The binder covers a surface of a Nostocales pentapeptide repeat-containing protein that runs from a helix near the N-terminus across a series of loops, mixing hydrophobic and charged side chains. The binder is an 82-residue helical miniprotein. Nothing here has been made or tested, so all structures and binding outcomes are computed.

Target sequence: MNVEEFFSRLNAGETNFTDIDLRGACLIRSGLRDINLSGSDLRNADLTDVDLARVNLMGANLSGAILLNANLEYAIFIGADLSGADLDGTNFENADLSNANLRNAIIGNLRDAILCNTILPNGRISNDGCGRG

Starting binder sequence: PSEATKKKAREIIAKLDKKVAKVDAAIDAIDAKMREKIAKDPEMKRNAIVVMWQARQSPARKKLAGIKRELFKPRRKAMALL

Here is the predicted structure of the unmutated complex.
Amino acid sequence: MNVEEFFSRLNAGETNFTDIDLRGACLIRSGLRDINLSGSDLRNADLTDVDLARVNLMGANLSGAILLNANLEYAIFIGADLSGADLDGTNFENADLSNANLRNAIIGNLRDAILCNTILPNGRISNDGCGRG
Amino acid sequence: PSEATKKKAREIIAKLDKKVAKVDAAIDAIDAKMREKIAKDPEMKRNAIVVMWQARQSPARKKLAGIKRELFKPRRKAMALL
């Protein structure tokens, strides 16, 4: 599935987009809340100003993606690869980053996210959200 | 950091936030014009999400997104002083 087909199916009301290829896609300012992108490849995608509230990104690859000023509240990033991603200005309130990789990511504030077994930007592992979040 | 440094950082952030708001307003105006076109055309209305995505691929829209990104760099540096 390419980005053009993705938007066509989204326009048709589909919400399940597991294991799709959106590498390098320009998704800026898109409203993508509540959809399932688990296992999908979003490496180097531009997600500036995107609304991804409550999105399922479990196991997704977002390495090098641009998520500047994105809304990711309540998003599921369990096991996701966010290494090198630009997450400046992002809202992570109640997002689940358990087992996620944030190595070398640019981030401002992770305080309200669940960080269980999470690789932080400096490469250290956080367990500050283990258990019930 | 000193209170004087923090005050200067807050002033820088406020100036940058005003610039970001102007960029967002320009983007909103372009998007609003496209939504008006969509509302008048039954084929576009049926494909509104695709049409809006295609409009966002334009060099002008990508340039505005890039300008916003460049404003966040000094803003992040100023935030670090608080």
């Amino acid at each position: 599935m390419n980005v053009e087909e993705f938007f066509s199916r989204l326009n048709a009301g589909e919400t399940n987009f597991t294991d799709i290829d959106l590498r390098g896609a320009c998704l800026i300012r898109s409203g993508l809340r509540d959809i399932n992108l688990s296992g999908s490849d979003l490496r180097n995608a531009d997600l500036t100003d995107v609304d991804l509230a409550r999105v399922n990104l479990m196991g997704a690859n977002l390495s090098g993606a641009i998520l500047l000023n994105a809304n990711l509240e309540y998003a599921i990033f369990i096991g996701a690869d966010l290494s090198g991603a630009d997450l400046d200005g992002t809202n992570f309130e109640n997002a689940d980053l358990s087992n996620a990789n944030l190595r070398n990511a640019i981030i401002g504030n992770l305080r309200d996210a669940i960080l269980c077994n999470t690789i932080l930007p400096n490469g250290r592992i956080s367990n500050d959200g283990c258990g019930r979040g | 950091p000193s209170e004087a440094t923090k005050k200067k950082a807050r002033e820088i952030i406020a100036k940058l936030d005003k610039k970001v708001a102007k960029v967002d307003a320009a983007i909103d105006a372009i998007d609003a014009k496209m939504r008006e076109k969509i509302a008048k055309d039954p084929e576009m209305k049926r494909n509104a999400i695709v049409v809006m995505w295609q409009a966002r691929q334009s060099p002008a829209r990508k340039k505005l997104a890039g300008i916003k990104r460049e404003l966040f760099k000094p803003r992040r540096k100023a935030m670090a002083l608080l």

Each mutation is made in the working design, the best binder so far.

How does W53Q affect the thermodynamic favourability of binding? It is predicted to fall sharply. In binder helix 2, W53 rests against target V3, E4 and F7 and hydrogen-bonds to the backbone of target C26. The mutant cannot be placed reliably on the target, perhaps because glutamine lacks the broad ring that covers this patch.

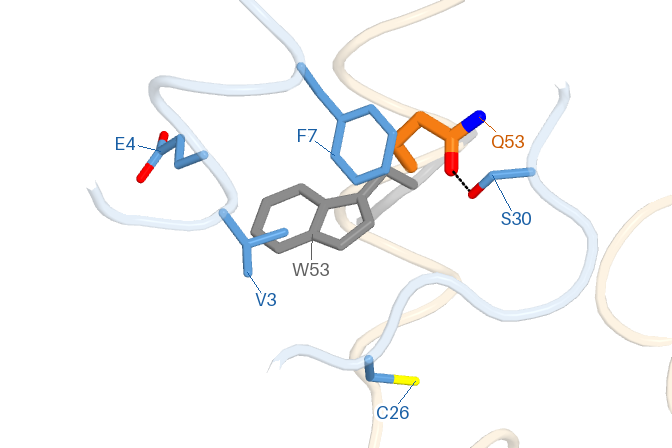
W53Q, with the old side chain gray, the new one orange and target V3, E4, F7 and C26 blue. Throughout, dashed lines are the polar contacts of just the one model drawn; the text follows the consensus of the predictions, so the two can differ.

Would you expect R76K to destabilise the complex? Yes, the modelled complex is far less stable. R76, in binder helix 3, lies against target I106 and forms a salt bridge with target D88. Lysine keeps the charge but yields no dependable binding geometry, suggesting that arginine's reach and flat guanidinium group matter.

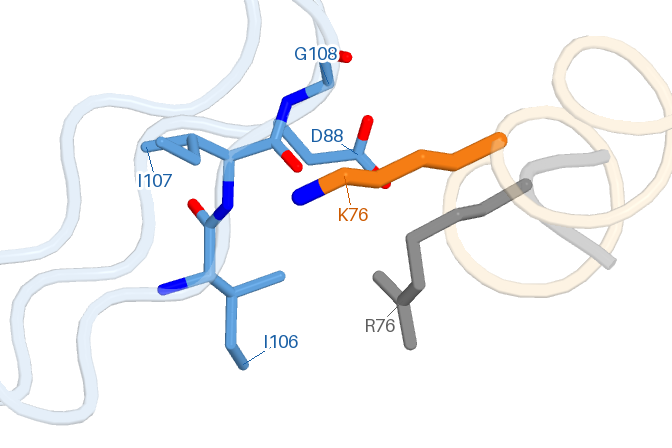
R76K laid onto the earlier design's pose, near target D88 and I106.

How should Q54R rank against the working design? Far above it in predicted binding. Q54, in binder helix 2, only grazes target E4, whereas arginine forms a salt bridge with it. This added charge pair probably explains the gain, and Q54R is carried forward.

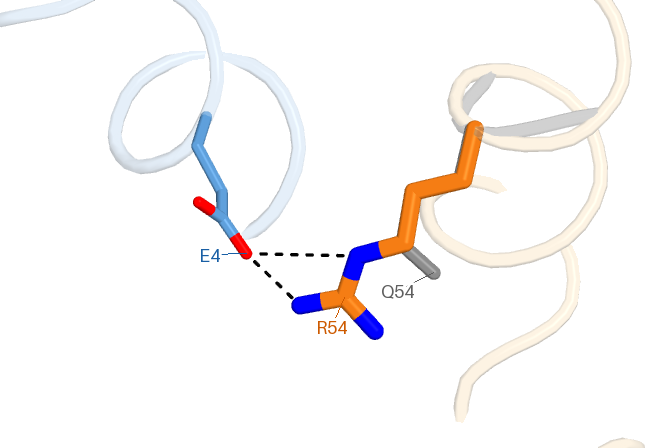
Q54R beside target E4.

If we make R56D, do we lose affinity? Yes, predicted affinity falls steeply. R56, in binder helix 2, lies along target I28 and R29, despite sharing the latter's charge. Aspartate offers the opposite charge but only brushes I28, so it seems too short to preserve the packing.

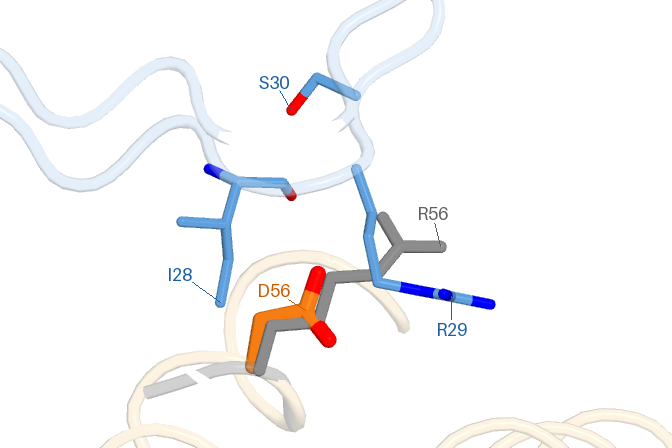
R56D beside target I28, R29 and S30.

With a budget only for mutants that improve binding, does F72M qualify? It doesn't; predicted binding goes down. F72, in binder helix 3, touches target L68 and D88, while methionine keeps only L68. A flat ring probably spans these loops better than a flexible chain.

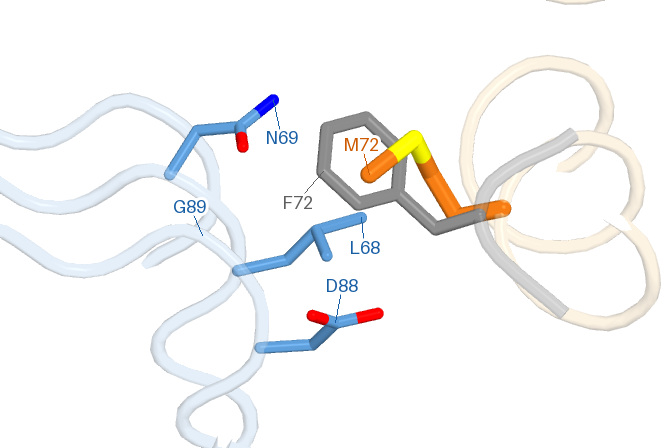
F72M near target L68, N69 and D88.

What does R56M do to the favourability of binding? It goes down in the prediction. Methionine removes this binder position's like-charge pairing with target R29 and still touches that residue, but loses target I28. Any relief from repulsion apparently fails to make up for arginine's fit.

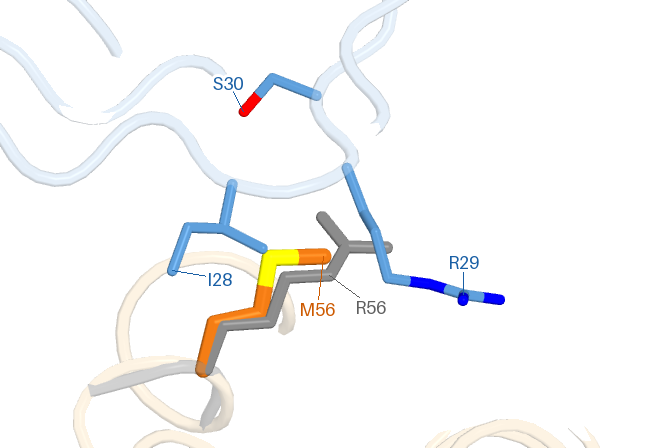
R56M beside target I28, R29 and S30.

Is I49Y likely to destabilise the complex? Yes, a large loss of stability is predicted. I49, in binder helix 2, nestles against target L10 and N11, with a backbone hydrogen bond to the latter. No reliable arrangement emerges with tyrosine, whose bulky ring may not fit against the target helix.

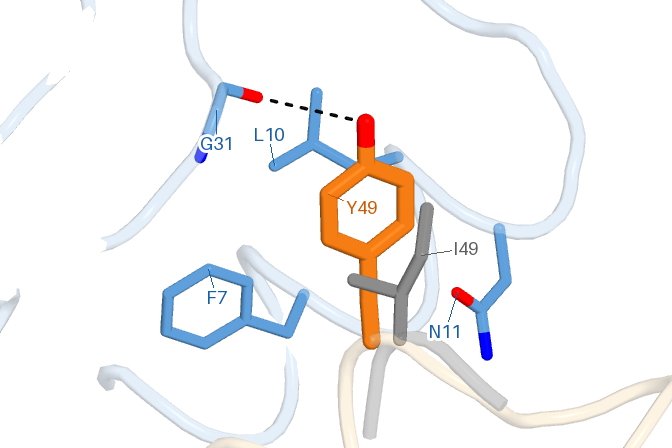
I49Y near target F7, L10 and N11.

Where does I27A rank relative to the working design? Above it in predicted binding. In binder helix 1, both isoleucine and alanine touch target R29. Elsewhere, binder Q57 gains a hydrogen bond to the backbone of target C26 and binder K68 meets target L68, although binder R61 approaches the like-charged R29. The smaller side chain may let the helices settle differently, and I27A is kept.

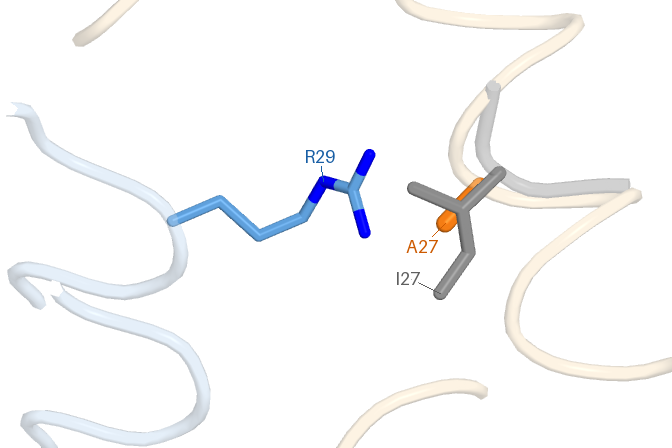
I27A beside target R29.

Does making K68R cost affinity? Yes, predicted affinity drops greatly. K68, in binder helix 3, fits against target D49, L68 and N69 and forms a salt bridge with D49. Arginine retains only the bridge, and binder A27 and R56 lose contacts too. Its wider tip may disturb how the binder sits.

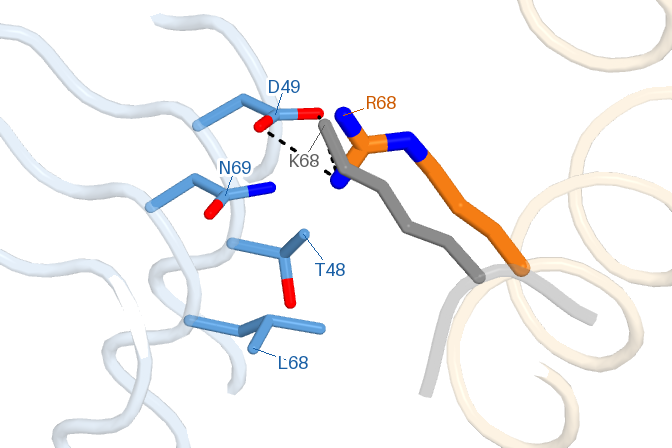
K68R among target T48, D49, L68 and N69.

If only improved binders are worth making, does R54N qualify? It doesn't; computed binding is far weaker. Binder R54 pairs with target E4, but the shorter, neutral asparagine makes no lasting target contact. This supports the salt bridge as the source of arginine's advantage.

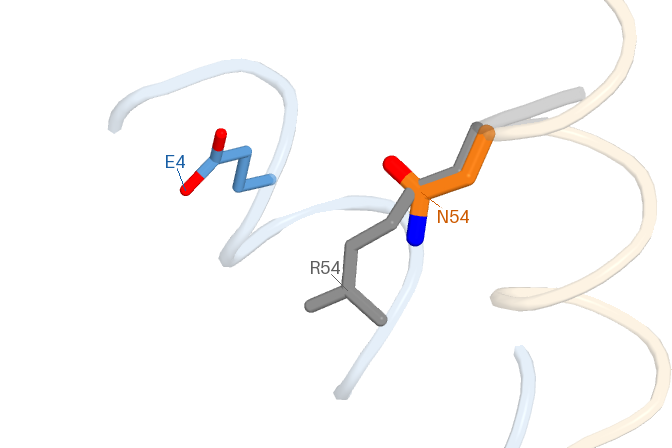
R54N beside target E4.

How does the favourability of binding respond to R61M? It is predicted to rise. R61, in binder helix 3, holds a positive charge near target R29. Methionine instead packs against target I28 and R29, and binder R69 gains a salt bridge to target D86. Trading repulsion for nonpolar contact plausibly helps, and R61M joins the working design.

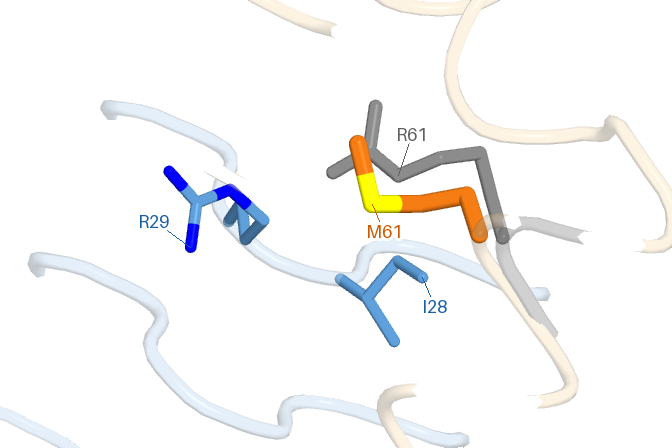
R61M beside target I28 and R29.

Should we expect I49H to destabilise the complex? Yes, predicted stability declines. Histidine keeps isoleucine's contacts with target L10 and N11 and adds target F7. Among other shifts, however, binder A48 loses its backbone hydrogen bond to N11. As with tyrosine, a ring seems less suitable here than a branched aliphatic chain.

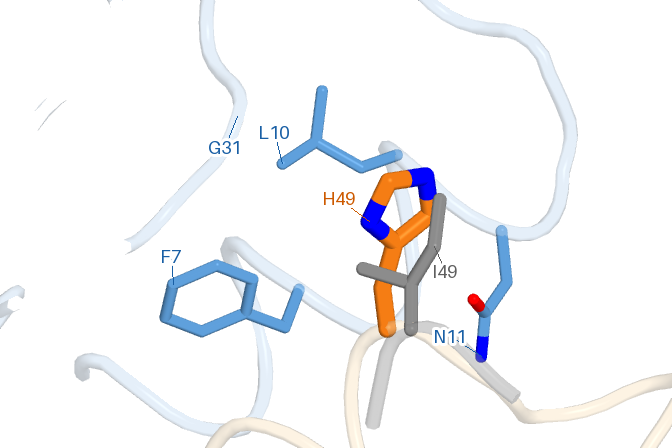
I49H near target F7, L10 and N11.

How does D28E rank against the working design? About level in predicted binding, so it is not adopted. Either acid at this position in binder helix 1 forms a salt bridge with target R29, whose flexibility may accommodate the extra length.

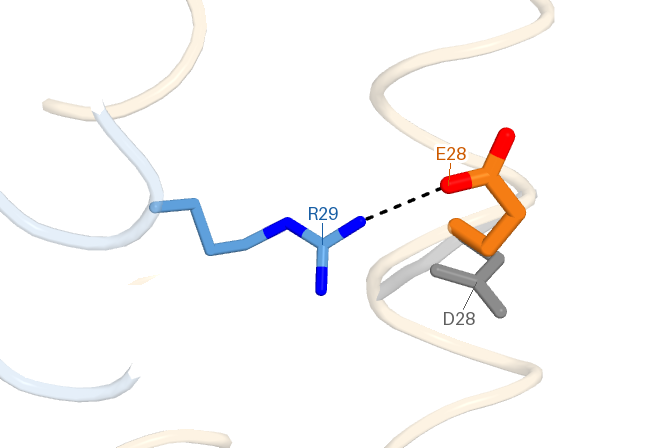
D28E beside target R29.

Do we lose affinity with R56Y? Yes, computed affinity falls. Tyrosine keeps the packing against target I28 and R29 and adds target S30, but lacks the hydrogen bond that binder R56 now makes to the R29 backbone. Binder D31, Q57 and R69 also lose polar contacts, so packing alone appears insufficient.

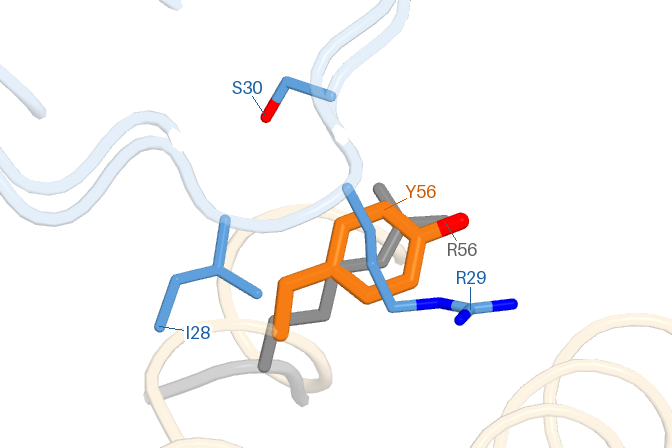
R56Y beside target I28, R29 and S30.

Does M61I earn a place in a budget reserved for better binders? It doesn't; predicted binding is essentially flat, and methionine stays. Isoleucine keeps contact with target I28 but not target R29, while binder A65 picks up target T48. Either uncharged, hydrophobic side chain seems acceptable.

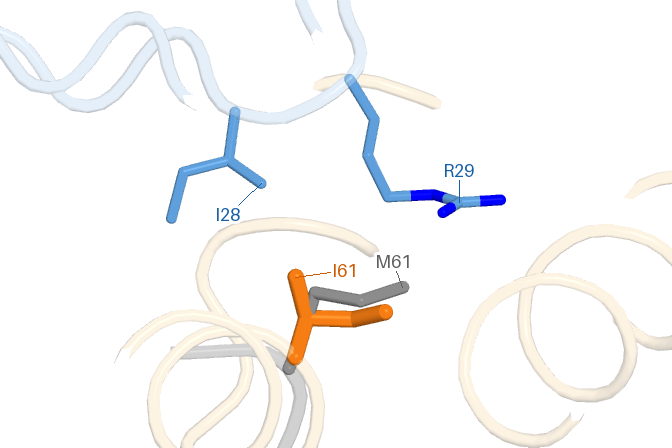
M61I beside target I28 and R29.

How is the favourability of binding affected by A48Q? It is predicted to stay about the same, and alanine is retained. This residue in binder helix 2 makes a backbone hydrogen bond to target N11 with either side chain. An added hydrogen bond from binder N47 to N11 brings no evident benefit.

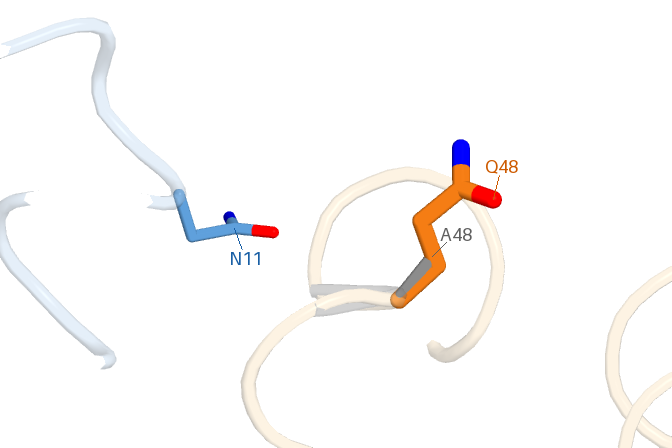
A48Q beside target N11.

The best design overall carries I27A, Q54R and R61M, and its predicted binding is far better than that of the starting binder.

Final binder sequence: PSEATKKKAREIIAKLDKKVAKVDAAADAIDAKMREKIAKDPEMKRNAIVVMWRARQSPAMKKLAGIKRELFKPRRKAMALL

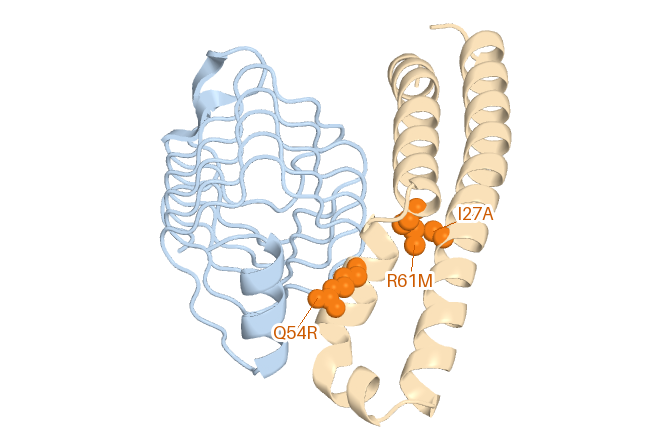
The final complex, with the target pale blue, the binder pale orange and the side chains changed by I27A, Q54R and R61M as orange spheres.

Against the target's helix, the predictions favour a branched hydrophobic residue at binder position 49, tryptophan at 53 and arginine at 54 to pair with target E4. Around target I28 and R29, they favour a small alanine at binder position 27, arginine at 56 and methionine or isoleucine at 61, with acids at 28 and 31 supplying salt bridges. Across the remaining loops, they favour binder K68, F72 and R76, which combine close packing with salt bridges to target D49 and D88.

The predictions argue against rings at binder position 49, neutral amides at 54, and giving up the aromatic side chains at 53 and 72. They also caution against choosing by charge alone. Exchanging lysine and arginine at binder position 68 or 76 is very costly, and near target R29, removing a positive charge is favoured at binder position 61 but disfavoured in every mutant tried at 56.